The surface covered by this nanobody lay across several β-strands of an ASCH domain-containing protein from Enterobacteriaceae, taking in neighboring loops and the edge of a helix. It offered a mixture of hydrophobic, polar and charged side chains. All structures and binding outcomes here were computer predictions, not measurements.

Target sequence: MKYQALSIMKPAVENIINGSKINEIRSWVPNSFPLYNVLIVQNNNYLRNDDDVDEGIAMALVDFTSVSPWTHDIFLKQNNQTTLDKKWKPGYFLWRIENVRPLSKAIPCEARKGVYILDLDIIS

Starting nanobody: QVQLQESGGGLVQAGDSLRLSCAASGRTFRINYMGWFRQAPGKEREFVAASNDETEIADSVKGRFTISRNNAKNTVYLQMNSLKPEDTAVYYCVAFVPIDRYYGGIPFHDIYWGQGTQVTVSS

A model of the two together, with the target as the first chain:
Amino acid sequence: MKYQALSIMKPAVENIINGSKINEIRSWVPNSFPLYNVLIVQNNNYLRNDDDVDEGIAMALVDFTSVSPWTHDIFLKQNNQTTLDKKWKPGYFLWRIENVRPLSKAIPCEARKGVYILDLDIIS
Amino acid sequence: QVQLQESGGGLVQAGDSLRLSCAASGRTFRINYMGWFRQAPGKEREFVAASNDETEIADSVKGRFTISRNNAKNTVYLQMNSLKPEDTAVYYCVAFVPIDRYYGGIPFHDIYWGQGTQVTVSS
């Protein structure tokens, strides 16, 4: 079955699954929003170029339900589980994470930059 | 509820300048964030610049692009100087409007996009 997928570097995916991270922080937005049933792929290495590939593990399905500007005031109120010690910068956005559905088994896959398509058999 | 209309795109040569405009109409009284994203073929929309409480400029265009705003006209302008072929993209005006729904102390936003204006920079 084909899914839209998003790569997120460890350890942020664990924080998404346990509910302590409710926003993904990106300097870009997808072409359409909201995004439903997005497969979260945990990867290890920063993906710099568009054709870069990393080893990944599909771990959860989520919905991205809203996008908000990441203001300095919001940054000052956020905890480390969300920001992972990142400095505040202008031009970043909060992607609201809702409806987190962990997979019954973690599934090895390729991790790619941006929102991409994976064809996986997910057993929930 | 909000419409955004871009203008000013076109075909130019490397080193040229262009000025984009985006006029908002409709229920504009709640608009605080107006800005610009761009999208090259096969890529995600990326942030370029915004007028918010403070001016925001992407690192990739800092020093070449500037943003200004006329609040009386609900219009934002993107001045693009020293254009490069890698600036070729569809440029979208965007407005974020907070709504009365909150999650983690952060309001949800409605997002309004313009139809986009093509900027093509030839070498």

Numbering is sequential along each chain, not by an antibody scheme. Each mutant was compared with its parent, the best design up to that point.

## Mutant 1

Phe96→Tyr added a hydroxyl to a ring in CDR3, the binder's third variable loop, that rested against target Val67, Pro69 and Phe93. The calculation strongly disfavored it. No reliable pose emerged, but this nonpolar patch may have lacked room or a partner for the hydroxyl.

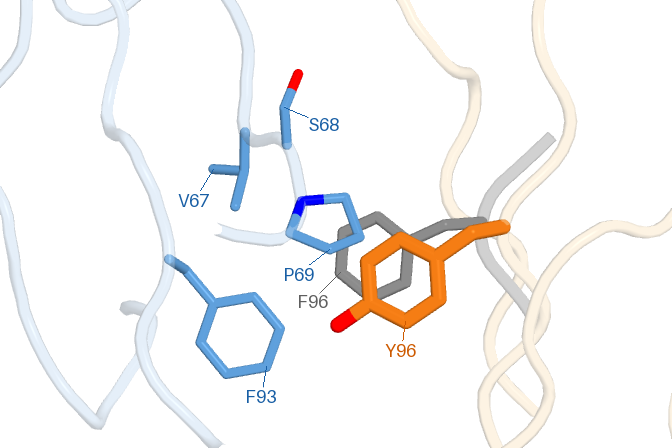
Phe96→Tyr laid onto the parent's pose, with the old side chain gray, the new one orange and target Val67, Ser68, Pro69 and Phe93 blue. Only one of the repeated predictions is pictured each time, with dashes for its possible hydrogen bonds; some don't hold up in repeat predictions, and the text doesn't count them.

## Mutant 2

Pro107→Gln changed a CDR3 residue whose backbone hydrogen-bonded to target Ser68. Predicted stability was essentially unchanged, and the parent was kept. Glutamine preserved the bond, as expected for a main-chain interaction.

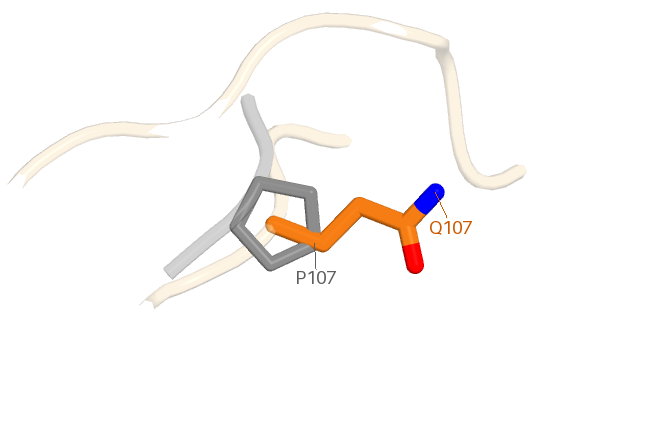
Pro107→Gln in the binder.

## Mutant 3

Arg101→Leu removed the CDR3 charge that paired with target Glu98. It was predicted to destabilize the complex. Leucine found no lasting contact, so the lost salt bridge was a likely cost.

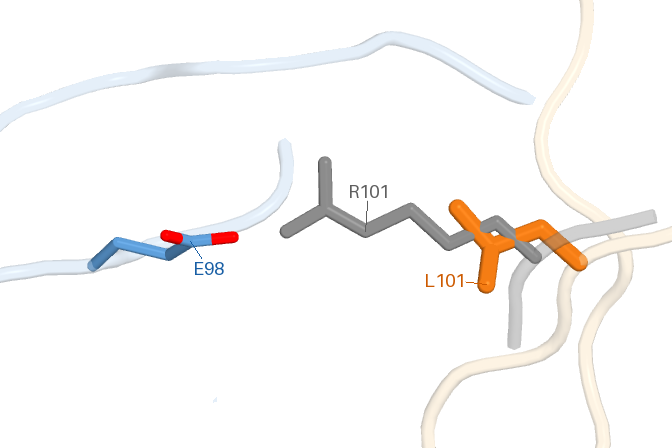
Arg101→Leu with target Glu98.

## Mutant 4

Glu56→His replaced a CDR2 residue that touched target Pro90 and hydrogen-bonded to the Gly91 backbone. This mutant was heavily disfavored by the calculation. It could not be placed with confidence, leaving the loss of the carboxylate only a possible explanation.

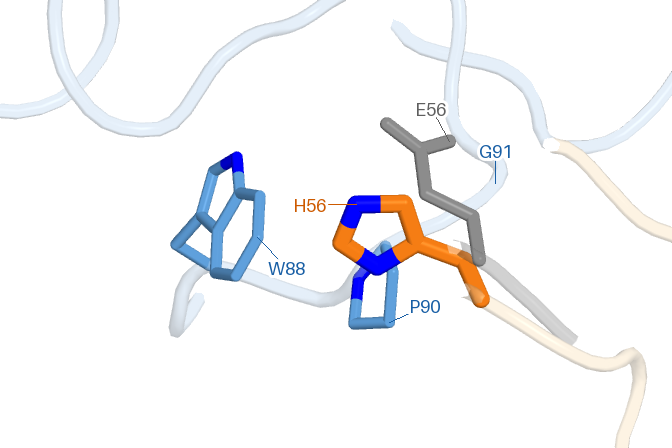
Glu56→His with target Trp88, Pro90 and Gly91.

## Mutant 5

Phe108→Glu put an acid where a CDR3 ring had lain against target Ser66 and Arg96. The calculation favored it, and it became the parent. Glu108 formed a salt bridge with target Arg96, and this charge match probably helped. Elsewhere, framework Arg45 and Phe47 gained backbone hydrogen bonds to the target, while binder Arg101 lost its salt bridge.

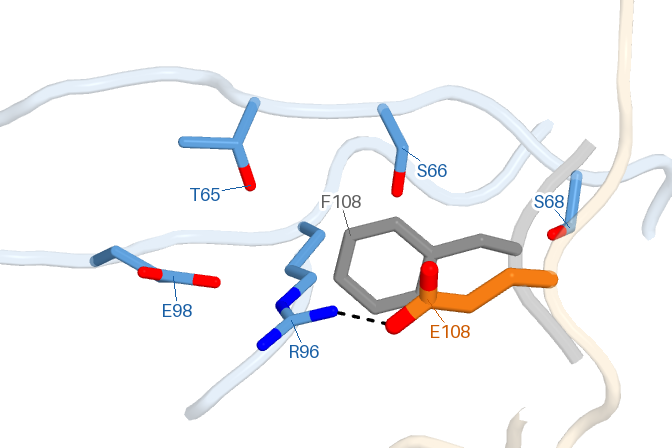
Phe108→Glu with target Ser66, Arg96 and Glu98.

## Mutant 6

Asn32→Asp + Glu54→Lys + Ile57→Tyr + Phe96→Leu changed three residues without stable contacts, plus the ring on target Val67, Pro69 and Phe93. Together they were predicted to stabilize the complex, and all four were carried forward. The pose shifted: Leu96 sat against target Ser68, Pro69 and Phe93, Tyr57 grazed target Pro90, and framework Glu44 formed a salt bridge with target Lys113. The smaller leucine may have let the binder settle differently, but no substitution could be credited alone.

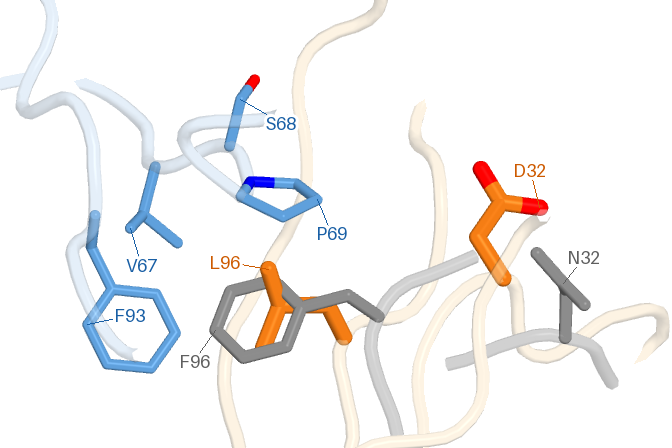
Phe96→Leu + Asn32→Asp with target Val67, Ser68, Pro69 and Phe93.

## Mutant 7

His109→Val altered a CDR3 residue that lay along target Val67, Ser68 and Pro69 and hydrogen-bonded to the Val67 backbone. The substitution was disfavored by the calculation. Valine kept the main-chain pairing but lost the side-chain hydrogen bond and the contact with target Ser68, suggesting that histidine fitted this strand better.

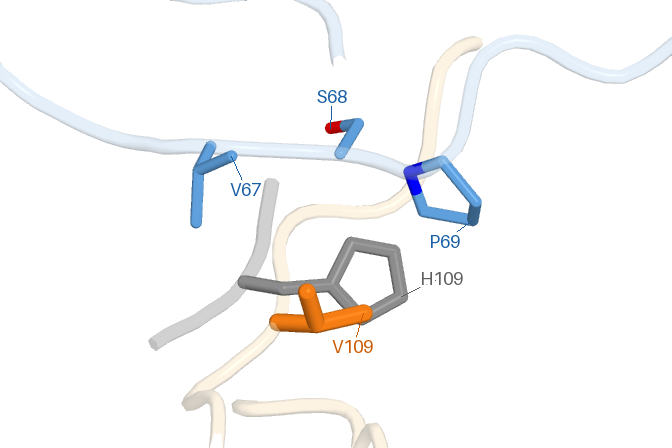
His109→Val with target Val67, Ser68 and Pro69.

## Mutant 8

Ile111→Tyr enlarged a CDR3 side chain nestled among target Val29, Val67 and Phe93. A large destabilization was predicted. Tyrosine hydrogen-bonded to the backbone of target Pro30, Ser32 and Phe33 but left Phe93. New hydrogen bonds must repay the cost of displacing water, and these perhaps could not replace a snug hydrophobic fit.

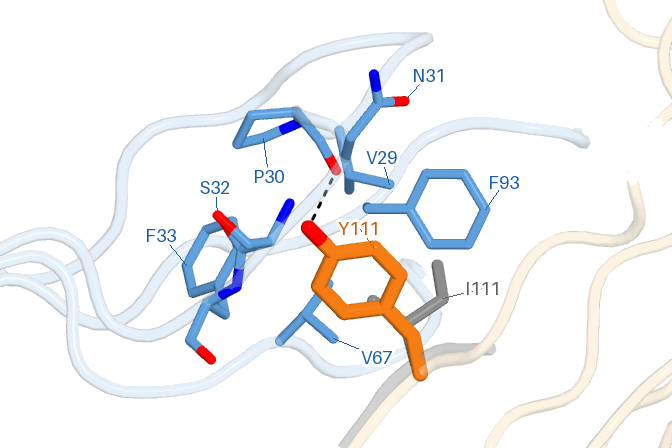
Ile111→Tyr with target Val29, Pro30, Ser32, Phe33, Val67 and Phe93.

## Mutant 9

Pro107→Thr revisited the residue bonded through its backbone to target Ser68. Favored by the calculation, it became the parent. That bond persisted, and binder Tyr103 gained a hydrogen bond to target Asn23. Threonine added no contact itself, so it may have acted through loop shape, in a way glutamine had not in an earlier parent.

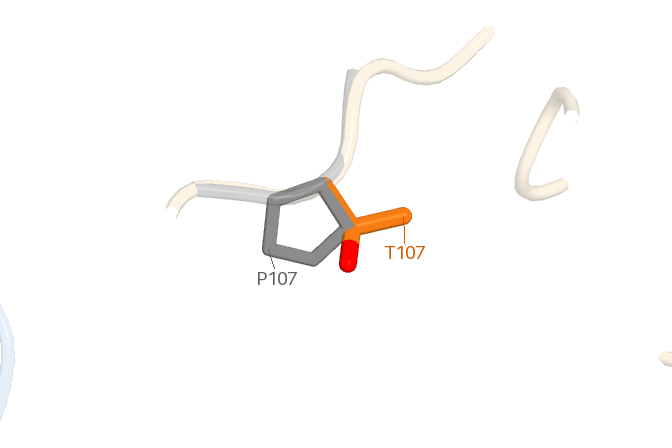
Pro107→Thr in the binder.

## Mutant 10

In Asn52→Gly + Lys54→Glu + Tyr102→Ile + Gly104→Asp, Asn52 had brushed target Pro69 and Thr71, Tyr102 had brushed target Arg96, and the others had no lasting contacts. The set was predicted to destabilize the complex. Only Asp104 now reached the target, at Ile22. Placing a charge against a hydrophobic residue may have hurt, though the effects were not separable.

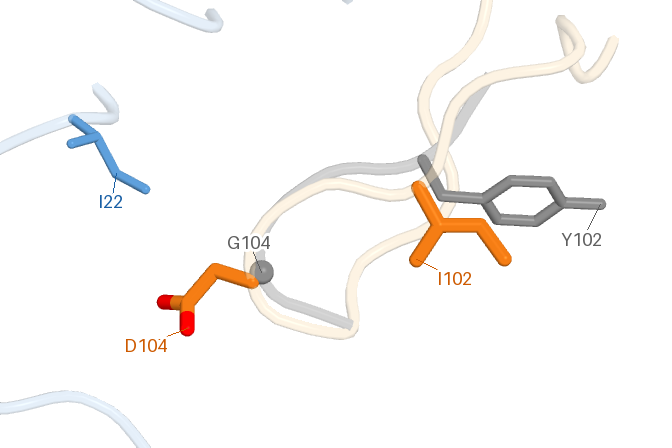
Gly104→Asp + Tyr102→Ile with target Ile22.

## Mutant 11

Tyr103→Asn shortened a CDR3 residue that covered target Ile22, Asn23 and Arg96 and hydrogen-bonded to Asn23. The calculation disfavored the change. Asparagine only skimmed target Arg96, apparently lacking the ring's reach and packing surface.

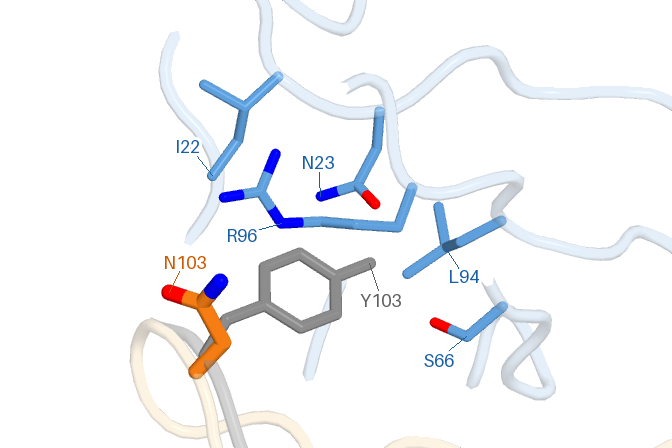
Tyr103→Asn with target Ile22, Asn23 and Arg96.

## Mutant 12

Glu56→Phe replaced the acid that by now rested on target Trp88 and Pro90. It was predicted to destabilize the complex severely. Phenylalanine touched the same residues, so those contacts did not explain the result. Binder Asp53 came close to target Asp73, possibly adding repulsion.

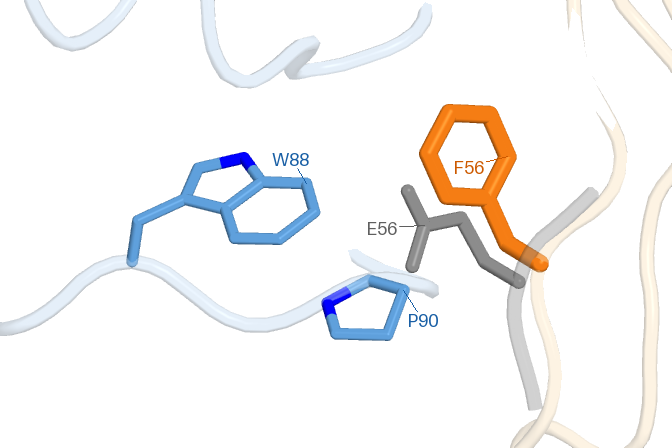
Glu56→Phe with target Trp88 and Pro90.

## Mutant 13

His109→Ile changed the residue that paired with the backbone of target Val67 and touched Pro69. The calculation strongly disfavored it. The binder shifted, and Ile109 paired with the backbone of target Phe33 instead. As with valine, a β-branched hydrophobic side chain seemed a poor substitute for histidine.

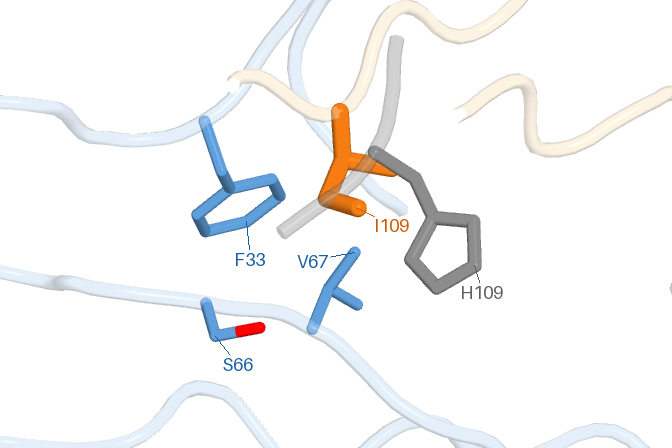
His109→Ile with target Phe33, Ser66 and Val67, the parent laid onto the new pose.

## Mutant 14

Glu56→Asp + Arg101→Lys + Tyr102→Val + Ile106→Leu altered, respectively, packing against target Trp88 and Pro90, a since-restored salt bridge to Glu98, a faint contact with Arg96, and packing against Ile74 and Leu94. The predicted loss of stability was large. Lys101 kept the bridge, but Asp56 lost target Trp88, Leu106 lost target Leu94, and Val102 had no stable partner. Several small losses of fit may have added up.

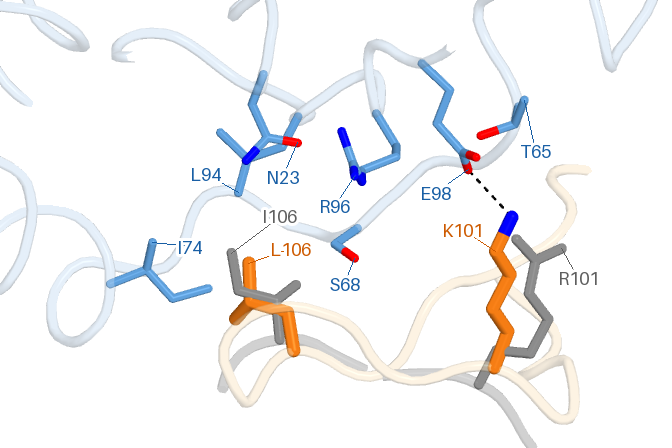
Ile106→Leu + Arg101→Lys with target Ile74, Leu94, Arg96 and Glu98.

## Mutant 15

Ile106→Leu alone reshaped the CDR3 side chain lying on target Ile74 and Leu94. It was disfavored by the calculation, though less than the preceding combination. Leucine held target Ile74 but again lost Leu94, suggesting that the position of the branch mattered even at equal size.

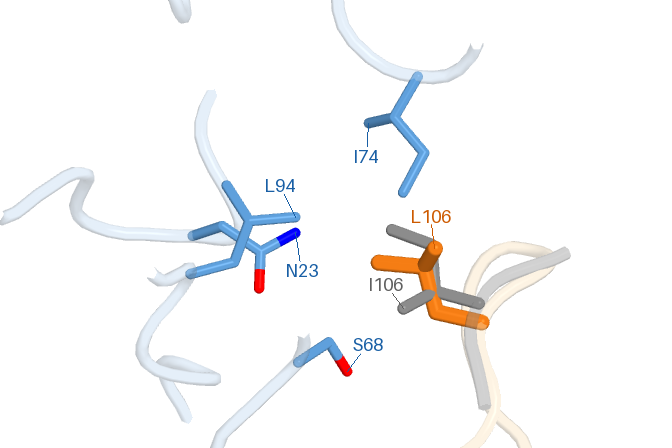
Ile106→Leu with target Ile74 and Leu94.

## Mutant 16

Glu108→Trp replaced the acid that hydrogen-bonded to target Ser66 and paired with Arg96. The calculation showed no clear preference, so glutamate stayed. Tryptophan spread over target Asn23, Ser66 to Ser68 and Leu94 to Arg96. Its broad packing may have offset the lost polar bonds, which the smaller phenylalanine had apparently been unable to match.

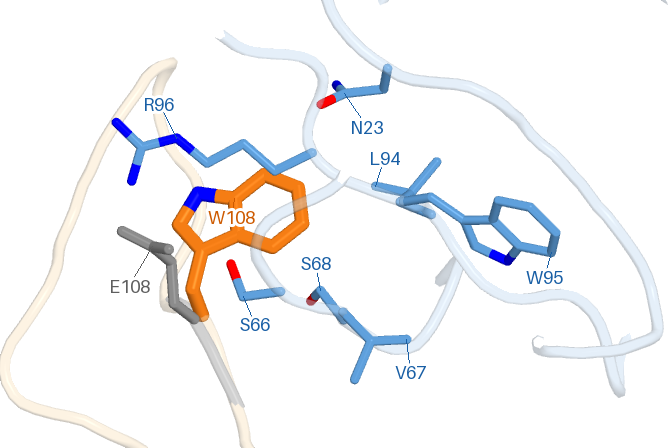
Glu108→Trp with target Asn23, Ser66, Leu94, Trp95 and Arg96.

## Mutant 17

Arg101→Asn + Tyr103→Arg + Glu108→Arg + His109→Leu replaced CDR3 residues that engaged target Ile22, Asn23, Ser66, Val67, Pro69, Arg96 and Glu98. The combination was predicted to destabilize the complex greatly. Arg103 took over the bridge to target Glu98, but Asn101 lost contact, Arg108 touched only target Ser66, and Leu109 scarcely reached the strand. Charge reversal near target Arg96 was one plausible cause among several.

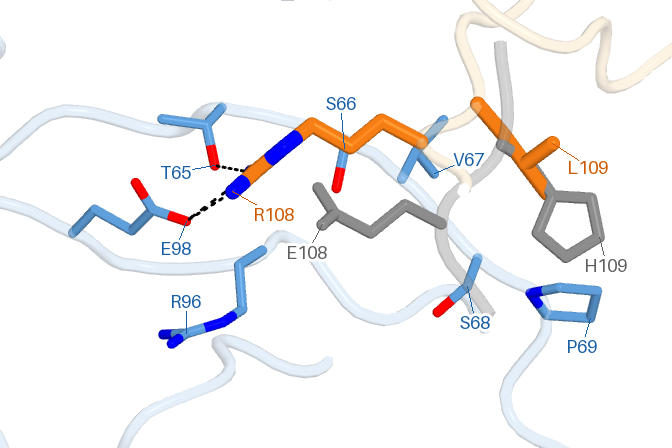
Glu108→Arg + His109→Leu with target Ser66, Val67, Pro69 and Arg96.

## Mutant 18

Ile106→Ser put a small polar residue where isoleucine had met target Ile74 and Leu94. This was sharply disfavored by the calculation. Like leucine, serine kept only target Ile74, and its much smaller nonpolar surface probably explained the greater penalty.

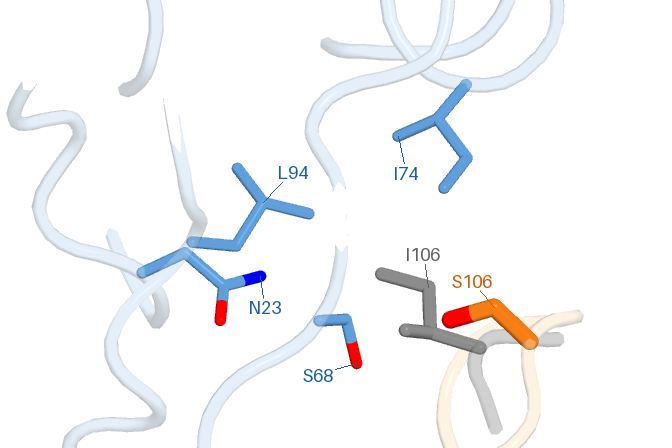
Ile106→Ser with target Ile74 and Leu94.

## What the predictions favored

The best design was mutant 9, carrying Asn32→Asp + Glu54→Lys + Ile57→Tyr + Phe96→Leu + Pro107→Thr + Phe108→Glu. The calculation strongly favored it over the start, and its interface was modelled with confidence.

Final nanobody: QVQLQESGGGLVQAGDSLRLSCAASGRTFRIDYMGWFRQAPGKEREFVAASNDKTEYADSVKGRFTISRNNAKNTVYLQMNSLKPEDTAVYYCVALVPIDRYYGGITEHDIYWGQGTQVTVSS

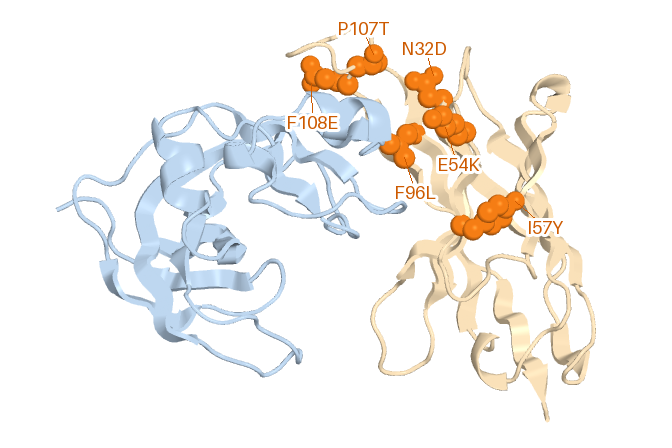
The whole final complex, with the target pale blue, the binder pale orange and side chains that differ from the start as orange spheres.

CDR3 carried most of the modelled interface, supported by binder Tyr33, Glu56 and framework Phe37, Glu44, Phe47 and Trp113. On the hydrophobic patches, the predictions favored closely fitting aliphatic side chains: Ile106 against target Ile74 and Leu94, and Ile111 against target Val29, Val67 and Phe93. Leu96, against target Pro69 and Phe93, was favored as part of a group.

At the more polar sites, they favored binder Tyr103 reaching target Asn23, Arg101 near target Glu98, His109 along target Val67, and Thr107 with its backbone bonded to target Ser68. Binder position 108 suited either glutamate paired with target Arg96 or a broadly packing tryptophan. Position 56 did best as glutamate, beside target Trp88 and Pro90.

In the binder, the predictions argued against tyrosine at 96 or 111, histidine or phenylalanine at 56, β-branched hydrophobic residues at 109, leucine at 101, a short side chain at 103, and reshaping or shrinking Ile106. Extra contacts alone did not ensure better predicted binding.